Minibinder substitutions against a PhnB-like protein

The target is a bacterial PhnB-like domain-containing protein, and the sequence shown may be just one domain of it. Its site combines strand residues such as Tyr7 and Thr72, a long, mostly loop segment from Pro32 to Phe48, and the surfaces around Met57 and Met78. Much of this area is nonpolar, with acidic Asp38 among the exceptions.

Target sequence: MAKVSIYLNFMGNTEEAFNFYKLVFNTEFIGPIVRNKDFPTPEGMPAFSEEDKNKVMHICLPILGGVSIMGTDMLESMGHKLVVGNNTTINLEPDSKEETDRLYNLLSQGATECAPMSQQFWGYWGVCLDKFGIRWMFNFPNPQ

The starting binder has 63 residues and three helices: GSEGIELDDESIIEAAEIFAGVPHYRRWLYRVFEKRDSGEISEEEAREIVLEAFRKLYLILRR

Co-folded model of the target and the binder:
Amino acid sequence: MAKVSIYLNFMGNTEEAFNFYKLVFNTEFIGPIVRNKDFPTPEGMPAFSEEDKNKVMHICLPILGGVSIMGTDMLESMGHKLVVGNNTTINLEPDSKEETDRLYNLLSQGATECAPMSQQFWGYWGVCLDKFGIRWMFNFPNPQ
Amino acid sequence: GSEGIELDDESIIEAAEIFAGVPHYRRWLYRVFEKRDSGEISEEEAREIVLEAFRKLYLILRR
């Protein structure tokens, strides 16, 4: 069966973000939260600092429509830099207008670059860049 | 241990997805492949290096 999933990068706050998304989407993590300390570095990779050992290597959460999001903490100690761009958006099309509003209201808490939910000629629509740097778009179609 | 565990295809794909999704492990994979492509290590050696890392991750995911 074909599938799609989304791998998201954070700078140290992946666990906080995914605990929030778990509440938003009302789902459960798939598998354990894997921390850097749980997985030994292979030969040729620097050892994790004490600060980095507890950061998230991998976390997985189902969200909607059989799609999962995955997450990892990038490490400044290894030269990674987080860049929040404008060229990727996760579109959500929930089963009802009420669920669309619920998801928008939760994901937009502390968000920027918001277009609040409003009725457009194509559908009920909104967008936000959430407080963790993930951009969400919301559509609930007009009745046929 | 991780020694001698035979991974099915689904488990190999799962580990590969995680390694490719995590920037420092993705960079490590590229370094192994560069060594293979340059001839510093053989294709068989590169495969075993990568599979050993995948076995370790598999054990963690199933704990």

All structures and binding effects described here come from a structure prediction model, not from laboratory tests. Each candidate carries one binder substitution and is compared with the parent, the best design up to that point.

Arg31→Gln, in the binder's second helix, ranks about level with the parent. The arginine only grazes target Gly44, and the shorter, neutral glutamine makes no steady contact. With so little to lose here, the charge seems unimportant in this parent. Arg31 stays.

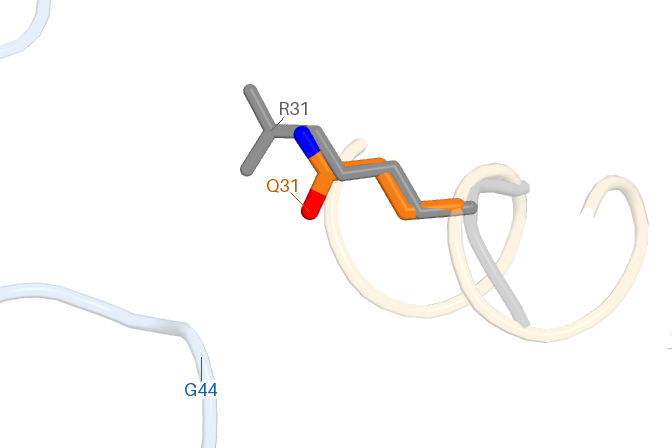
Arg31→Gln near target Gly44, with the old side chain gray, the new one orange and target residues blue. The close-ups each come from a single predicted structure, whose polar contacts are dashed; the text goes by what most predictions agree on, which may be fewer bonds.

Ile18→Tyr, in the first helix, gives a poorer predicted binder. Isoleucine rests against target His58, whereas the tyrosine candidate cannot be placed on the target with confidence. A long aromatic side chain may not fit the space that a compact, branched one occupies.

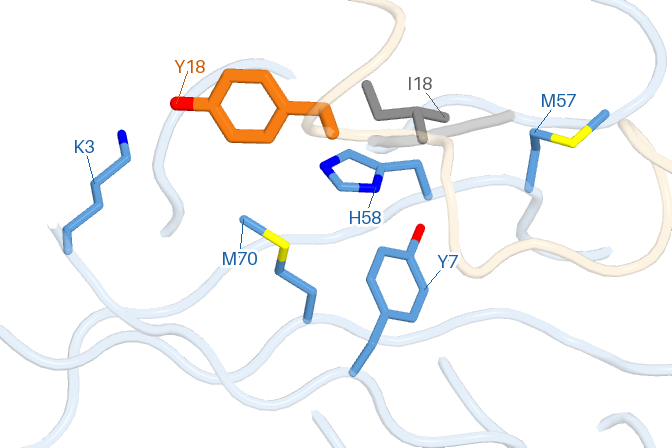
Ile18→Tyr with target Lys3, Tyr7, Met57, His58 and Met70.

With Phe19→Tyr, also in the first helix, computed binding goes down. The parent's phenylalanine lies against target Phe39, and the candidate has no reliable binding mode. The only addition is a hydroxyl, which may crowd this nonpolar contact or be buried without a hydrogen-bond partner.

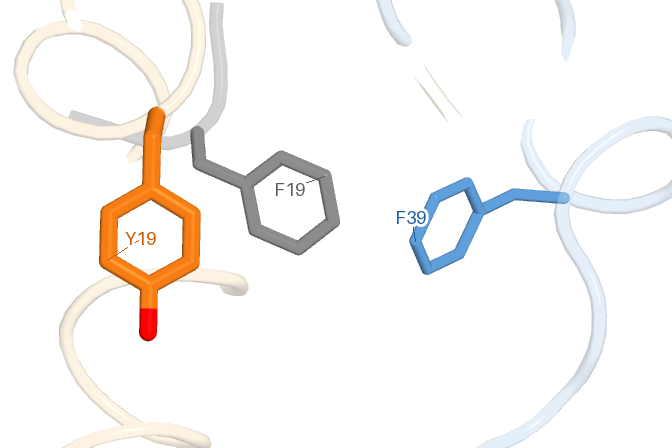
Phe19→Tyr beside target Phe39.

Arg27→His, in the second helix, scores below the parent. Arginine donates a hydrogen bond to the backbone of target Met78. Histidine is shorter and mostly uncharged, so it plausibly cannot do the same, though the candidate's position is too uncertain to confirm this.

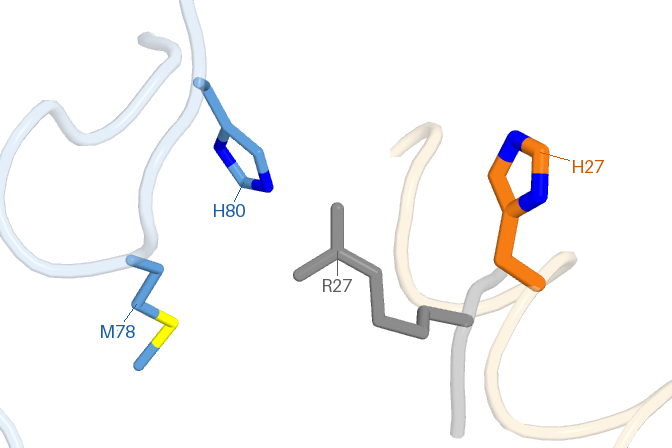
Arg27→His overlaid on the parent's pose, with target Met78 and His80.

Leu57→Ile, in the third helix, is expected to reduce affinity. The binder's leucine touches target Phe39, and its isomer yields no trustworthy complex. Isoleucine is just as nonpolar but branches closer to the backbone, which suggests that shape matters here.

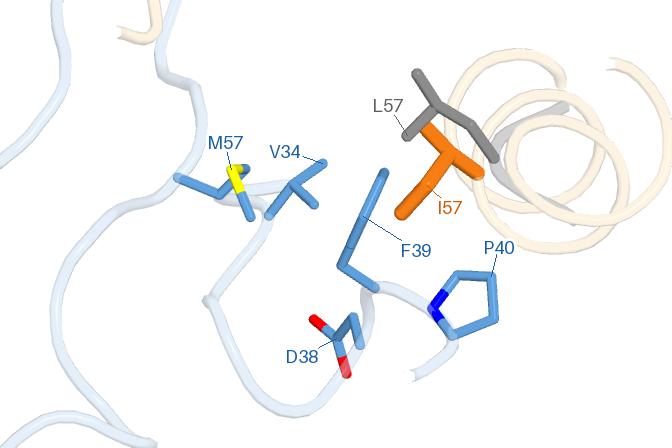
Leu57→Ile with target Val34, Asp38, Phe39, Pro40 and Met57.

Leu57→Tyr ranks lower as well. A ring could in principle replace leucine against target Phe39, but the model finds no convincing arrangement. Both replacements are consistent with a space that suits leucine's particular size and branching, and Leu57 is retained.

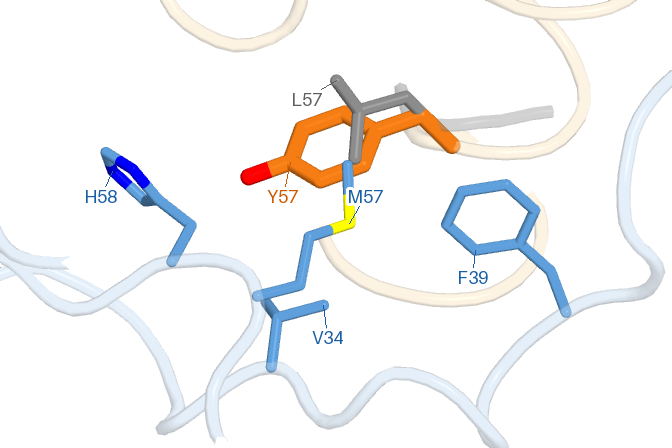
Leu57→Tyr with target Val34, Phe39, Met57 and His58.

Tyr25→Asn, in the second helix, lowers computed binding. The tyrosine sits among target Phe39, Pro42, Met45 and Met57, while the candidate's placement is unresolved. A small amide probably cannot cover this broad nonpolar patch.

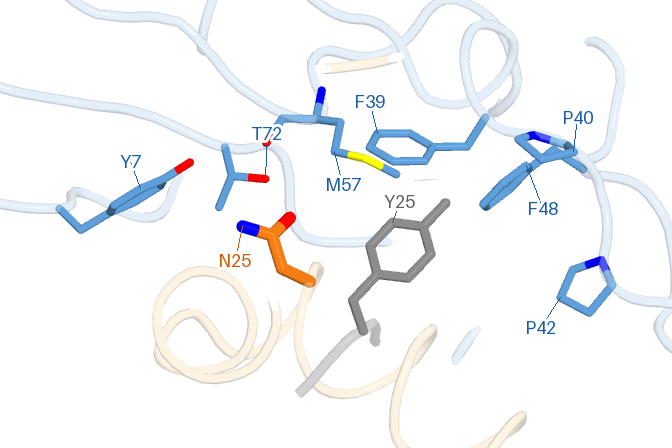
Tyr25→Asn with target Tyr7, Phe39, Pro40, Pro42, Phe48, Met57 and Thr72.

The candidate with Tyr25→Phe is also a poorer predicted binder. It keeps the ring that meets target Phe39 and its neighbors, yet does not dock with any certainty. The position appears to need the hydroxyl as well as the ring, although the parent's contacts do not show why. Tyr25 remains.

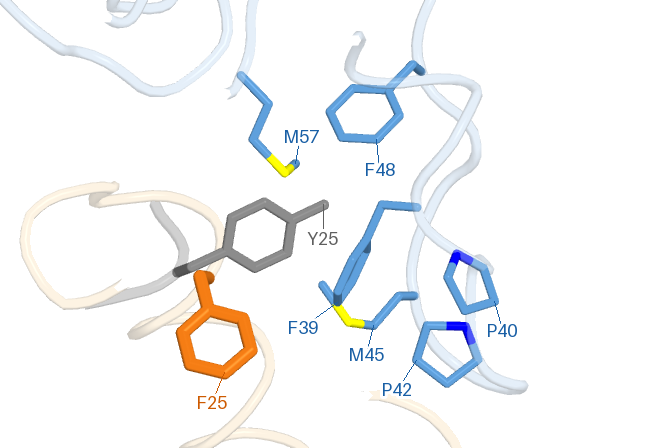
Tyr25→Phe with target Phe39, Pro40, Pro42, Met45, Phe48 and Met57.

Leu61→Gln, in the third helix, scores below the parent. Leucine only brushes target Pro32, Val34 and His58, and the glutamine candidate has no dependable pose. Such light contact hardly explains the drop. Leucine may shield the interface edge or support the binder's own fold.

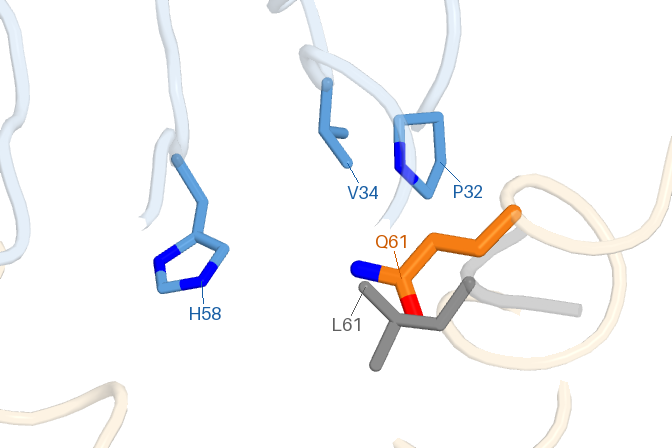
Leu61→Gln overlaid on the parent's pose, with target Pro32, Val34 and His58.

For Arg63→Lys, at the binder's C-terminus, the model expects reduced affinity. Arginine forms a salt bridge with target Asp38. Lysine preserves the charge, but the complex becomes uncertain, so arginine's reach and its flat, hydrogen-bonding guanidinium group probably matter. The starting design is still the parent.

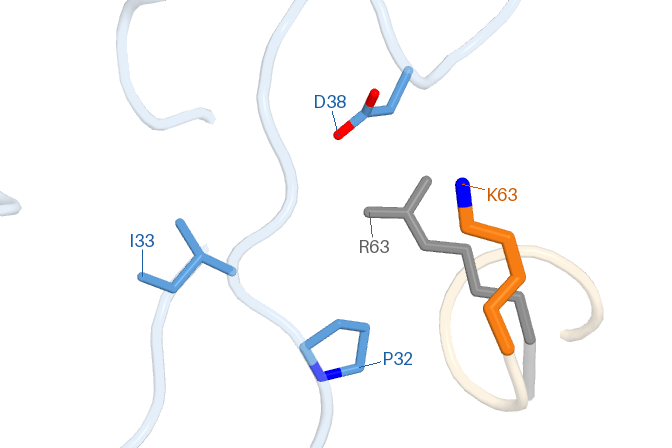
Arg63→Lys with target Pro32, Ile33 and Asp38.

His24→Tyr, in the second helix, ranks higher. Histidine contacts target Met45, Phe48, Leu75, Met78 and His80. Tyrosine keeps Met45, Phe48 and Met78, exchanges the others for Pro42 and Pro46, and forms a hydrogen bond with the Pro46 backbone. Nearby, binder Arg31 gains contact with target Met45 as binder Tyr25 loses it. The longer aromatic side chain seems to suit this nonpolar loop while also satisfying its backbone. This candidate becomes the parent.

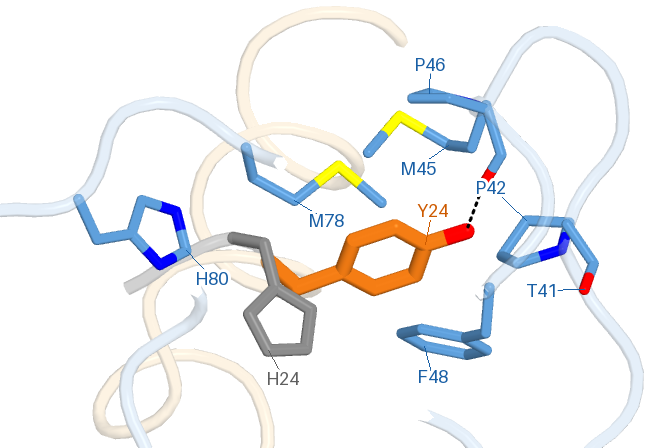
His24→Tyr with target Thr41, Pro42, Met45, Pro46, Phe48, Met78 and His80.

Tyr24→Val is a poorer predicted binder than the new parent. Tyrosine spans target Pro42, Met45, Pro46, Phe48 and Met78, whereas the valine candidate settles into no clear position. Valine is nonpolar, but it likely lacks the reach and cannot supply the side-chain hydrogen bond. Tyr24 stays.

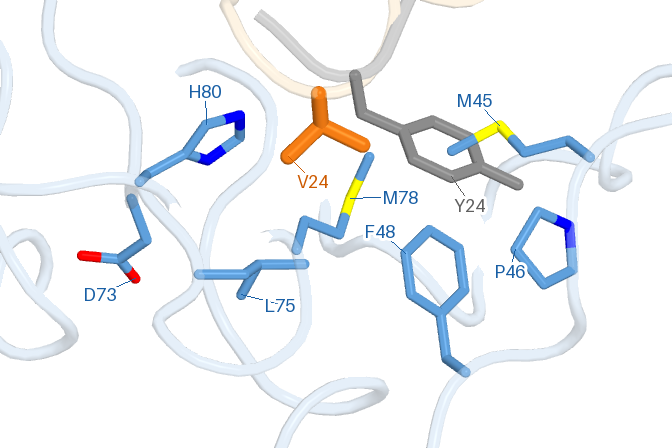
Tyr24→Val with target Met45, Pro46, Phe48, Asp73, Leu75, Met78 and His80.

Ile18→Ala sends computed binding down sharply. Isoleucine packs against target His58, and with only a methyl group in its place no credible complex emerges. Alanine may leave a gap where tyrosine was too bulky, pointing to a need for a medium-sized nonpolar residue. Ile18 is kept.

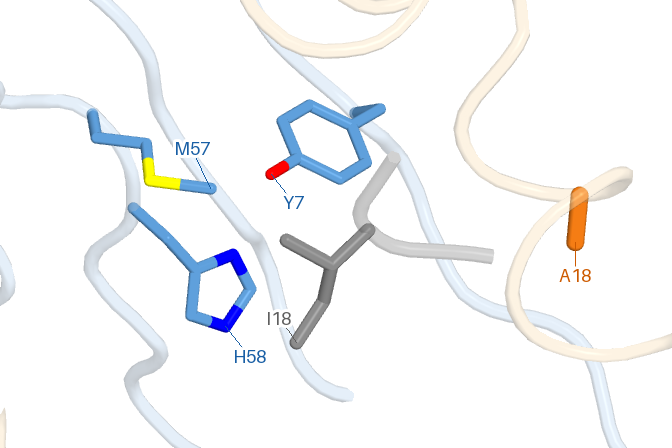
Ile18→Ala overlaid on the parent's pose, with target Tyr7, Met57 and His58.

Gly21→Ala, at the end of the first helix, is expected to enhance affinity. Glycine makes only glancing contact with target Tyr7 and Thr72, while alanine sits against Tyr7. Binder Ile18, Val22 and Lys56 also pick up contacts with target Met57, Thr72 and Pro40, respectively. The methyl group probably fills a small gap, and alanine's preference for helices may steady the backbone. The substitution is carried forward alongside Tyr24.

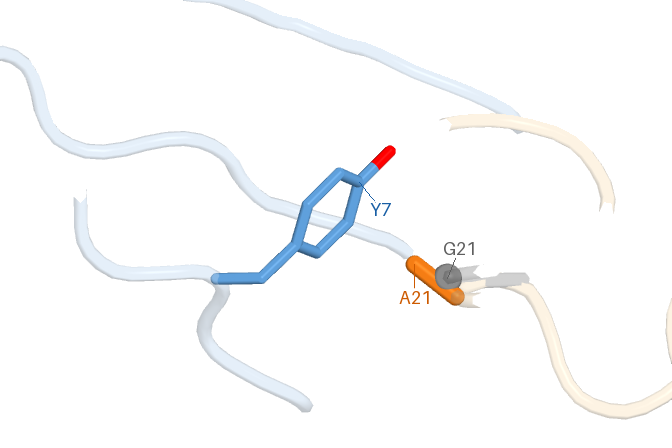
Gly21→Ala beside target Tyr7.

Tyr24→Ala scores far below this parent. Alanine keeps only target Met78, giving up Pro42, Met45, Phe48 and Pro46, including the backbone hydrogen bond. Binder Tyr25 gains contact with target Met45 and Phe48, and binder Trp28 bonds to the target's Glu43 backbone. Meanwhile, binder Arg31 loses a hydrogen bond to the target's Gly44 backbone, and binder Lys56 leaves target Pro40. This reshuffling apparently cannot make up for the missing ring and hydroxyl, and Tyr24 is retained.

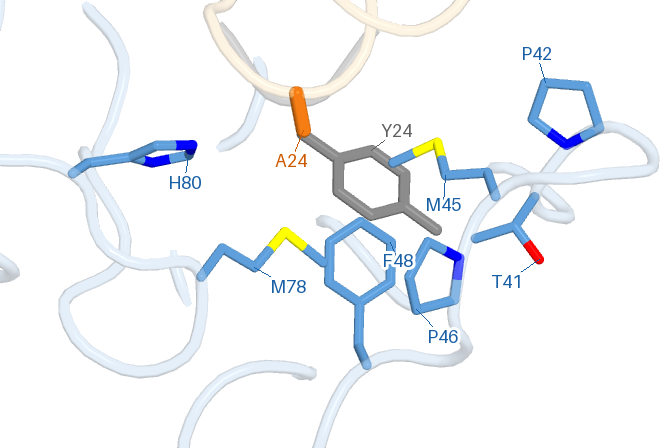
Tyr24→Ala with target Thr41, Pro42, Met45, Pro46, Phe48, Met78 and His80.

Tyr25→Lys ranks much lower. In this parent the tyrosine nestles against target Phe39, Pro42 and Met57, and the lysine candidate cannot be positioned reliably. A flexible, charged chain is presumably a poor match for these nonpolar neighbors. Like asparagine and phenylalanine, it lacks tyrosine's combination of ring and hydroxyl. The parent is unchanged.

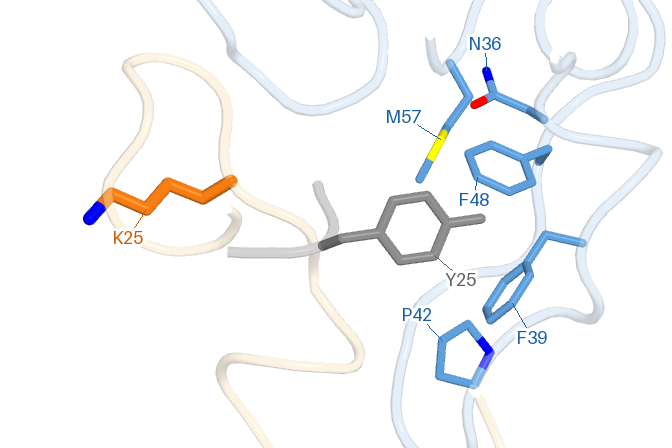
Tyr25→Lys overlaid on the parent's pose, with target Asn36, Phe39, Pro42, Phe48 and Met57.

Val22→Asn, in the loop between the first two helices, gives a better predicted binder. Valine touches target Met57 and Thr72. Asparagine gives up Met57 but stays against Thr72, forming hydrogen bonds with it and with the backbone of target Asp73. Elsewhere, the backbone of binder Ala21 bonds to target Asn9, binder Tyr25 bonds to target Asn36, and binder Leu57 meets target Met57, while binder Tyr24 loses target Pro42. The amide appears to satisfy polar groups that valine can only cover, and may seat the binder slightly differently. This candidate becomes the parent.

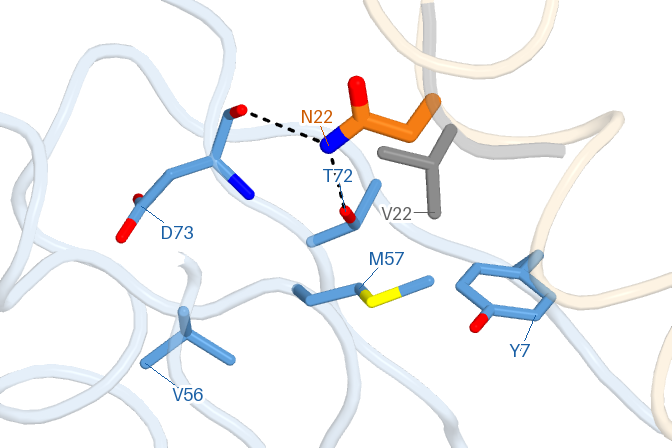
Val22→Asn with target Tyr7, Val56, Met57, Thr72 and Asp73.

Ser2→Pro, in the binder's N-terminal loop, leaves computed binding essentially unchanged. Neither residue has a lasting contact with the target, so stiffening the backbone here probably has little bearing on the interface. Ser2 stays.

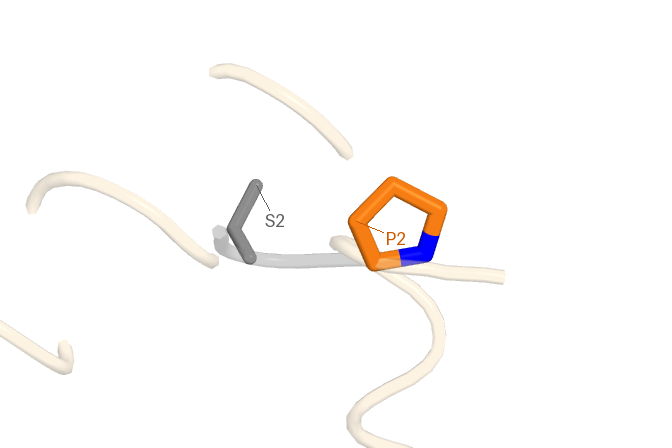
Ser2→Pro with the parent overlaid on the candidate's pose and no target residue close enough to draw.

Glu17→Met, in the first helix, scores about the same as the parent. Glutamate just skims target Tyr7, while methionine lies against both Tyr7 and Met70. The added nonpolar contact brings no clear benefit, for reasons the contacts do not reveal, and the substitution is not adopted.

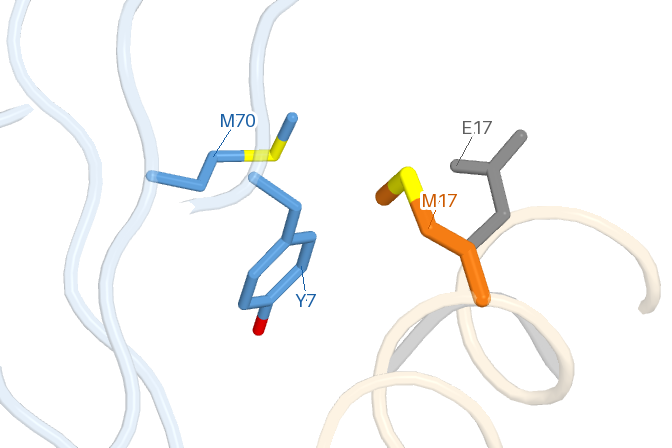
Glu17→Met with target Tyr7 and Met70.

The best design overall combines Gly21→Ala, Val22→Asn and His24→Tyr. It ranks far higher than the starting design, and its interface is predicted with confidence.

Final sequence: GSEGIELDDESIIEAAEIFAANPYYRRWLYRVFEKRDSGEISEEEAREIVLEAFRKLYLILRR

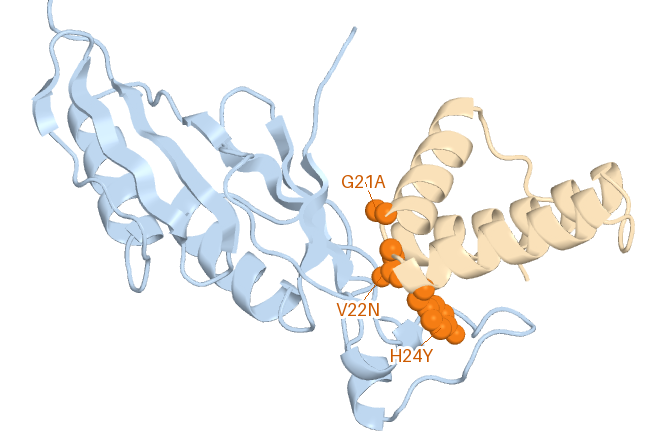
The final complex, with the target pale blue, the binder pale orange and the side chains that differ from the start as orange spheres.

Against this target, the predictions favor closely fitted nonpolar side chains supported by well-placed hydrogen bonds. The gains cluster where the binder's first helix turns into its second. Position 21 does better with a small methyl group against target Tyr7, and position 22 with an amide that bonds to target Thr72 and the Asp73 backbone. Tyrosine is preferred at 24, where it covers target Met45, Phe48 and Met78 and reaches the Pro46 backbone. It is also preferred at 25, where in the final model it meets target Phe39, Pro42 and Met57 and bonds to Asn36.

Around this center, the predictions favor keeping binder Ile18 against target Met57 and His58, binder Phe19 and Leu57 against target Phe39 and Met57, and binder Leu61 at the edge. Arginine is preferred at 63 for the salt bridge with target Asp38. It also outranks histidine at 27, although its final contact is with target Met45 rather than the Met78 backbone. Binder Pro23, Trp28 and Ile60 add nonpolar contacts but are untested.

The changes to avoid, by these predictions, are small side chains at 18 and 24, a bulky ring at 18 or 57, and small polar or charged replacements for Tyr25. Even conservative swaps at 19, 25, 57 and 63 lower computed binding, while the substitutions tried at 2, 17 and 31 make little difference.